Redesigning a minibinder against Lipoprotein

Target, Lipoprotein: MMKKSLLLLGSCLLTAACSTTQVSTPAPKEVKTAGQLNCSPTELCPSLLVKWNENQKNQLRVDVHLSSSYNFYDINALTFDIDGKRFNYESAQATEKKNVSRLVPKHSTTYFVIPSQFLQEFKNAQNVNVLIKTDKGTIERNMYSPQKQSSVYKNFMQLYQNSK

Starting minibinder: SMIRELAYIVKNYKRKEAKEKIYEYLKEQVDNEEFGKLLKAVKDLDKKERKEIVYHWIDRQAYVNEVELTEDELDKLAEIAVEAVNKILEQ

Predicted starting complex, target first:
């Protein structure tokens, strides 16, 4: 009788241990969102794809993509100009160059590895420009102003808010 | 997104029907912010310049929204989109 009661208490403990599924963390999260800088439809407009993985919390991957009917680009550097303060990053690899189809423009793509802590620099920003250094010159486009927020800015701020 | 609907049409309909469906869809989208900006930017351009900008716009929309299209699907969509834009602007 007493041994059965002790086994029932042990079963309650095993039931509590089986409840460890309630303590399980969510599956690892990955963020992968693409956006564009503030551009007119007629100008060369860089696309930025931001990637973050919960298993590598300390870094972001930013893919920079240029489309042109006429040129491939070597994309060498990515600079964020936040209220006049510059944060410079060098490409993590040689630019991948691709002809996608007969009709659509040439693709030039590379990526940058950026500390996740960098996202804090946007917190009180009033103006953000992005500079992309290429073999054919530097492309400067607005990412954020009080009047206009790019989808790239929205993606970066979504990441920042989710990382707090 | 607009580009996902366009991609669905190109993947599921033959060119003649895809042209009709894409034209009707884009005609309904003239007040969409991004498409409206495209229309304004190309309305006064010659057809060669307009075509190039529309091709760039389609390619960019597919890339930004992570829409997977084969080379043939992308070209089909790009050509049909130019025809639709021309038709909308000539009304």
């Amino acid at each position: 009788m007493m041994k059965k009661s002790l086994l029932l208490l042990g079963s309650c403990l095993l039931t509590a241990a089986c409840s460890t599924t309630q303590v399980s963390t969510p599956a690892p999260k990955e963020v992968k969102t693409a956006g564009q800088l503030n551009c007119s439809p007629t100008e060369l407009c860089p696309s930025l794809l931001v990637k973050w993985n919960e298993n590598q919390k300390n870094q972001l991957r930013v893919d920079v993509h240029l489309s042109s009917s006429y040129n491939f680009y070597d994309i060498n550097a990515l600079t964020f100009d936040i209220d006049g303060k510059r944060f410079n990053y060098e490409s993590a690899q040689a630019t991948e160059k691709k002809n996608v189809s007969r009709l659509v423009p040439k693709h030039s793509t590379t990526y940058f590895v950026i500390p996740s802590q960098f996202l804090q620099e946007f917190k009180n920003a009033q103006n953000v420009n992005v500079l992309i250094k290429t073999d054919k010159g530097t492309i400067e486009r607005n990412m954020y102003s009080p009047q206009k927020q790019s989808s790239v800015y929205k993606n970066f701020m979504q990441l920042y808010q989710n990382s707090k | 997104s607009m580009i996902r609907e366009l991609a669905y049409i190109v993947k599921n309909y033959k060119r003649k029907e895809a042209k009709e469906k894409i034209y009707e869809y884009l005609k309904e989208q003239v007040d969409n912010e991004e498409f409206g900006k495209l229309l304004k930017a190309v309305k006064d351009l010659d057809k060669k310049e307009r075509k190039e900008i529309v091709y760039h716009w389609i390619d960019r929309q597919a890339y930004v929204n992570e829409v997977e299209l084969t080379e043939d699907e992308l070209d089909k969509l790009a050509e049909i989109a130019v025809e639709a834009v021309n038709k909308i602007l000539e009304q």

All structures and binding outcomes here are computer predictions, not measurements.

1. Do E52->D and D75->W together weaken the predicted interaction between binder and target? Result: Yes, they weaken it, so the starting design remains the template, the best design so far and the one each mutant is built on. In the template, E52 on binder helix 4 hydrogen-bonds to target Y70. D75 on helix 5 hydrogen-bonds to target S101 and the backbone of R102 and L103, and also rests against L103. The mutant cannot be placed reliably on the target. A shorter aspartate may fall short of Y70, and tryptophan cannot accept hydrogen bonds as a carboxylate does, but either substitution could be responsible.

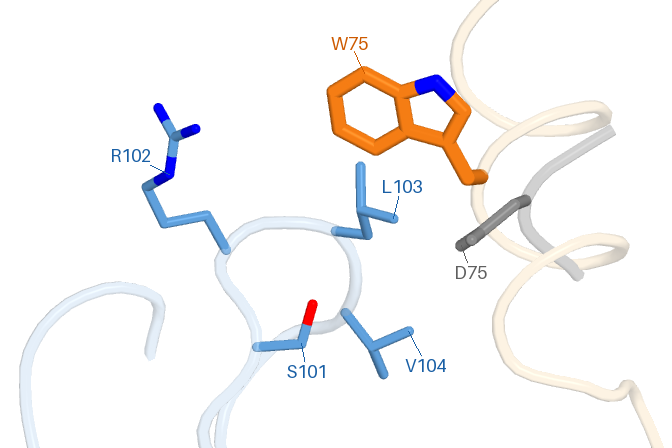
D75->W beside target S101, R102, L103 and V104, with the old side chain in gray, the new one in orange and target residues in blue. Throughout, dashed lines are the polar contacts of just the one model drawn; the discussion ignores those that don't recur across predictions.

2. Should we expect D59->H to boost binding? Result: No, expect a decline, and the template stays. D59, on binder helix 4, hydrogen-bonds to the target's strand residues S67 and H107 and lies against V104, P105 and H107. With histidine there, the binding position becomes uncertain. Losing the aspartate's hydrogen bonds may contribute, though there are no dependable new contacts to check this against.

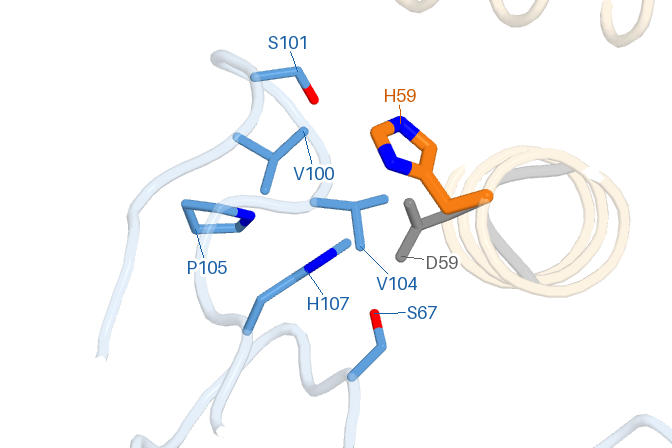
D59->H with target S67, V100, S101, V104, P105 and H107.

3. Does predicted binding get worse or better with E52->R? Result: Most likely neither, so the substitution is not kept. The glutamate's hydrogen bond to target Y70 gives way to an arginine that only grazes T42, S69 and Y70. Binder D75 also loses its bond to the backbone of target R102. That a charge reversal is tolerated suggests this site does not need an acid at binder position 52.

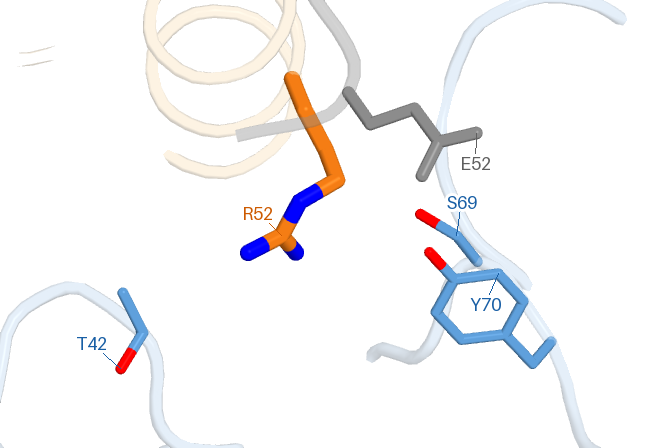
E52->R with target T42, S69 and Y70.

4. Is E79->K predicted to help or harm binding? Result: It harms, and the template is unchanged. E79, on binder helix 5, lies against target L103, and the lysine mutant finds no convincing placement. That contact alone does not explain the loss, since lysine also has a carbon stem to offer a leucine. One possibility is that a positive charge is unwelcome near target R102.

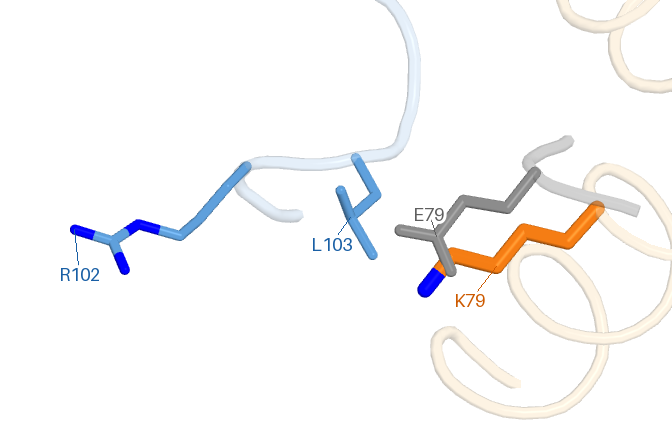
E79->K with target R102 and L103.

5. Claim: the D59->G mutant and the template are predicted to bind about equally. True or false? Result: False; the mutant is predicted to bind worse and is dropped. Glycine removes the side chain that bonds to target S67 and H107 and touches V104 and P105, and no trustworthy arrangement of the complex emerges. It probably leaves a gap, and its flexible backbone may also unsettle binder helix 4.

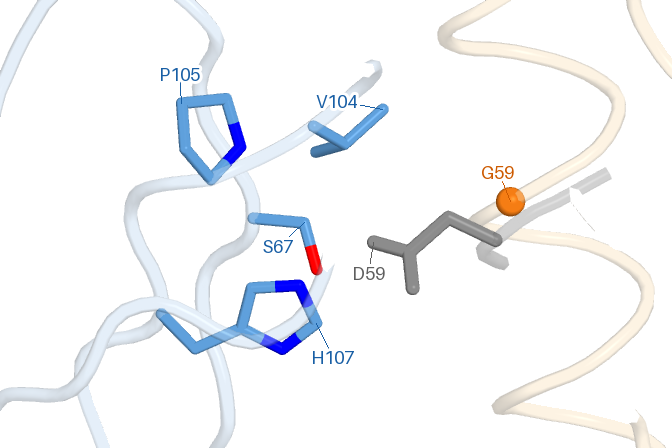
D59->G with target S67, V104, P105 and H107.

6. Would you expect H56->F with L74->F to loosen the binder's hold? Result: Yes, the predicted hold loosens, and neither is kept. H56, on binder helix 4, sits against target S68, S69 and P105 and hydrogen-bonds to S69, while L74 on helix 5 touches target V104. It is unclear how the double mutant would dock. Phenylalanine cannot make the bond to S69, and the added bulk could crowd either site, but the two effects cannot be separated.

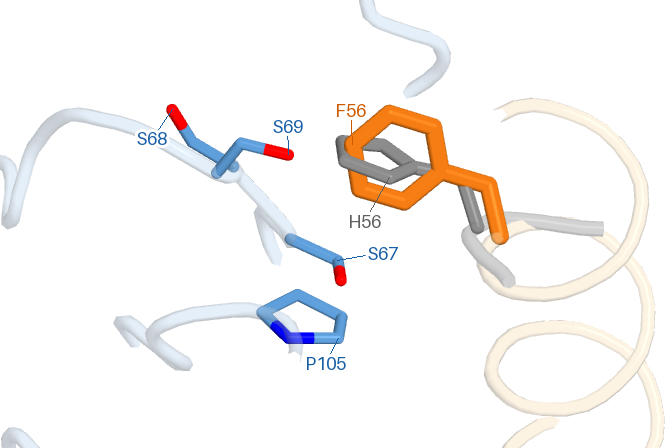
H56->F with target S67, S68, S69 and P105.

7. Does D59->F weaken the predicted interaction? Result: No, it is essentially unaffected, and the template stays. The hydrogen bonds to target S67 and H107 go, and the ring settles against H65, V100 and H107. Nearby, binder H56 shifts from target P105 to V104, binder L74 leaves V104, and binder D75 loses its bond to the L103 backbone. In exchange, binder E71 bonds to the backbone of target R102, and binder D72 forms a salt bridge with that arginine. The new contacts seem to offset the lost ones, so the aspartate's bonds are replaceable, although histidine and glycine evidently bring too little in return.

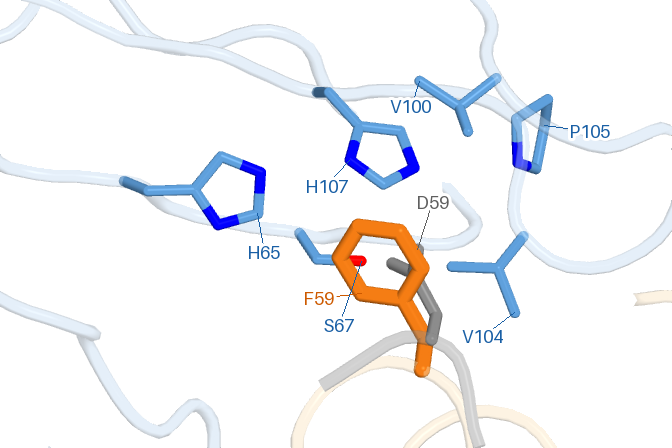
D59->F with target H65, S67, V100, V104, P105 and H107.

8. Should we expect E66->M to boost binding? Result: Yes, a boost is likely, and this mutant becomes the template. E66, in the binder loop between helices 4 and 5, lies against target K32 and forms a salt bridge with it. Methionine gives up the charge pair but touches both K32 and T33. Exposed salt bridges often earn little because water competes for both partners, so a flexible nonpolar chain along this strand may be worth more.

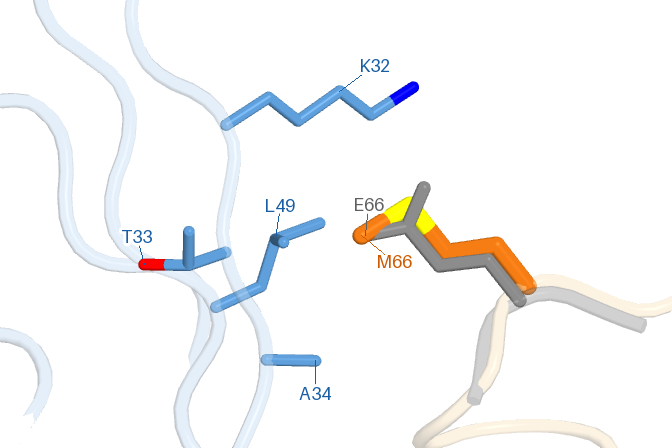
E66->M with target K32, T33, A34 and L49.

9. Does predicted binding get worse or better with Y63->N? Result: Worse, most likely, so the tyrosine stays. Y63, on binder helix 4, covers the target's strand residues S47 and H65. Asparagine still touches H65 and gains a hydrogen bond to S47, while binder R60 picks up contact with target C45. These gains apparently do not replace the broad surface of an aromatic ring.

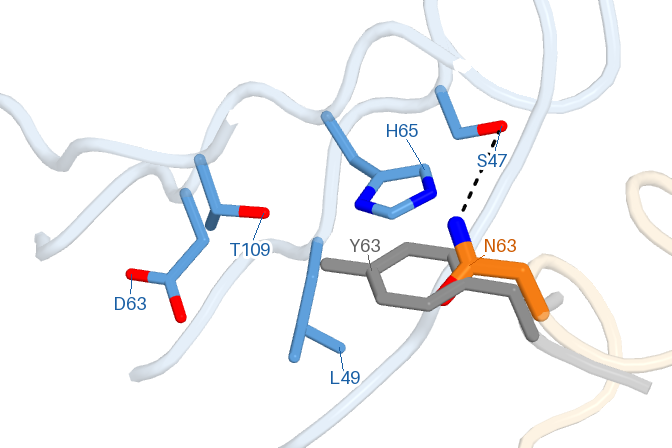
Binder Y63->N with target S47, L49, D63, H65 and T109.

10. Is D59->E predicted to help or harm binding? Result: Neither, really, and D59 is retained. In the current template, the aspartate bonds to target H107 and touches V104, P105 and H107. The longer glutamate bonds to H65 and S67 instead, while still touching H107. Binder R60 gains contact with target C45, but binder H56 and L74 lose target P105 and V104, respectively. As with phenylalanine, this looks like an even trade.

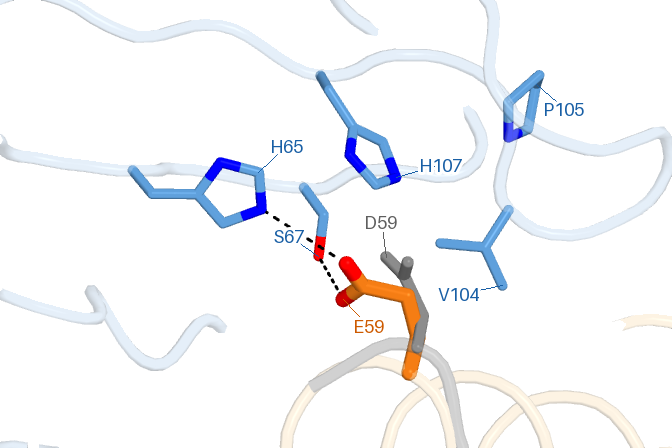
D59->E with target H65, S67, V104, P105 and H107.

11. Claim: the M66->R mutant and the template are predicted to bind about equally. True or false? Result: False; predicted binding is worse, and methionine stays. Where methionine lies against target K32 and T33, arginine only brushes those residues and L49. Binder V64 gains a backbone-to-backbone hydrogen bond with target A34 but loses contact with G35. Poorer packing and a positive charge near K32 are plausible causes, consistent with arginine and glutamate each trailing methionine here.

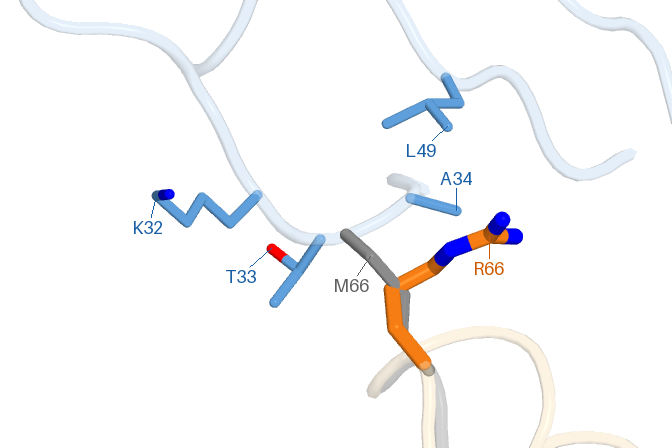
M66->R with target K32, T33, A34 and L49.

12. Would you expect Y55->R with A78->M to loosen the binder's hold? Result: No, the predicted hold tightens, and both substitutions enter the template. On binder helix 4, arginine keeps the tyrosine's contact with target L103. On helix 5, A78 scarcely reaches target V104, whereas methionine meets both L103 and V104. Fuller coverage of this hydrophobic loop is an appealing explanation, but neither substitution is tested alone, so the credit belongs to the pair.

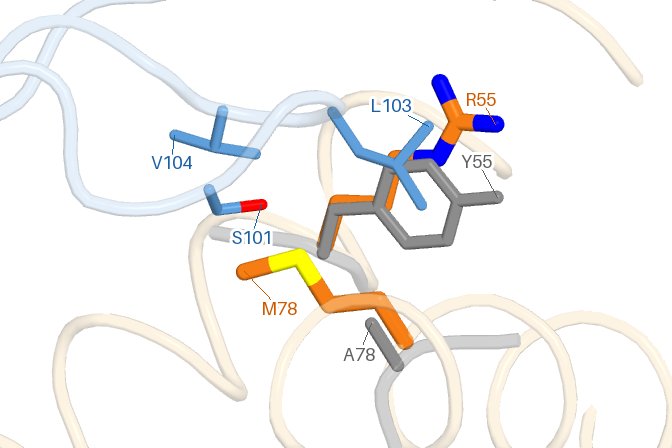
Y55->R and A78->M with target S101, L103 and V104.

13. Does H56->N weaken the predicted interaction? Result: No, it tightens by a large margin, giving a new template. Binder H56 now sits against target S68, S69 and V104 and bonds to S69. Asparagine keeps that hydrogen bond and rests on P105. Binder E52 loses a bond to target S69, and binder M66 loses contact with target T33 and A34, so the contacts do not explain the size of the gain. A compact amide may simply fit this serine-lined spot better than a ring.

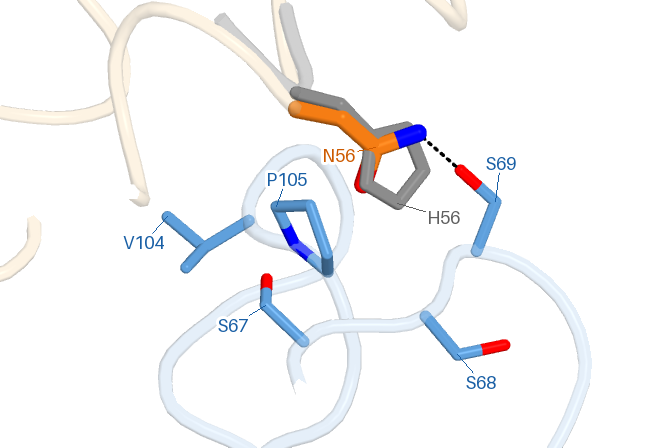
H56->N with target S67, S68, S69, V104 and P105.

14. Should we expect I53->L to boost binding? Result: No, expect a decline, so isoleucine stays. At this position on binder helix 4, both side chains lie against T42 in a target loop, leaving no change of partner to account for the result. The two are isomers, and isoleucine's branch nearer the backbone may suit the local shape better.

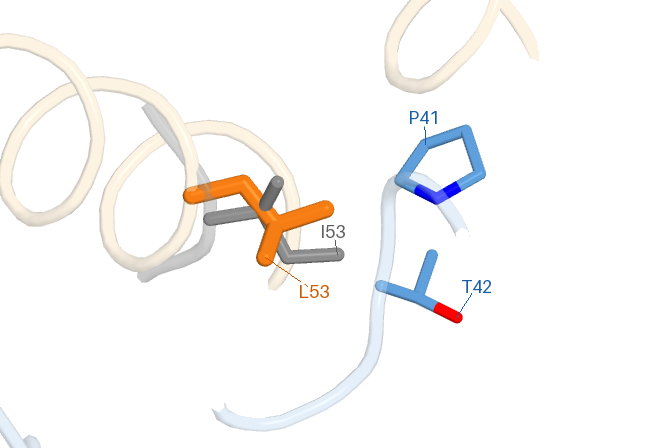
I53->L with target P41 and T42.

15. Does predicted binding get worse or better with E52->N and Q61->S together? Result: Better, most likely, and both are carried forward. Binder E52 touches and hydrogen-bonds to target Y70; asparagine keeps the bond and packs against S69. Also on helix 4, Q61 only skims target Q36, and serine makes no lasting target contact. Binder N56 gains a bond to target S67, and binder M66 regains target T33 and A34. A better-seated helix could explain the gain, which cannot be assigned to either substitution alone.

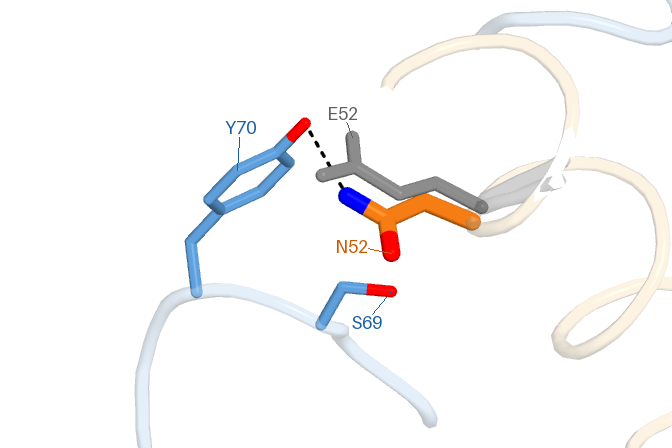
E52->N with target S69 and Y70.

This last mutant is the best design overall. It carries E52->N, Y55->R, H56->N, Q61->S, E66->M and A78->M, and is predicted to bind far better than the starting design, with a confidently modelled interface.

Final minibinder: SMIRELAYIVKNYKRKEAKEKIYEYLKEQVDNEEFGKLLKAVKDLDKKERKNIVRNWIDRSAYVNMVELTEDELDKLMEIAVEAVNKILEQ

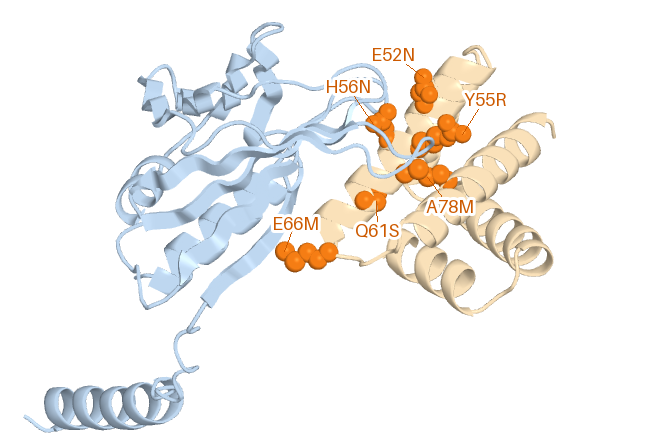
The whole final complex, with the target in pale blue, the binder in pale orange and the side chains that differ from the start as orange spheres.

What does this target want from a binder? Along helix 4, the predictions favor compact hydrogen-bonding side chains facing target S67, S69, Y70 and H107. Binder N56 has the strongest support, with N52 and D59 on either side of it, though glutamate or phenylalanine serves about as well at 59. The same helix does best with isoleucine at 53 against target T42 and an aromatic ring at 63 over target S47 and H65. Binder R60 and V64 meet target Q36 but are untested.

In the binder's loop, the predictions favor nonpolar methionine at 66 along target K32 to A34. The target loop from V100 to P105 is covered by binder R55 and by helix 5, where L74 and M78 supply hydrophobic surface, D75 bonds to target S101, and E71 and E79 add packing.

The predictions argue against histidine or glycine at binder position 59, leucine at 53, asparagine at 63, and positive charge at 66 or 79. They also disfavor E52->D with D75->W, and H56->F with L74->F, though only as pairs.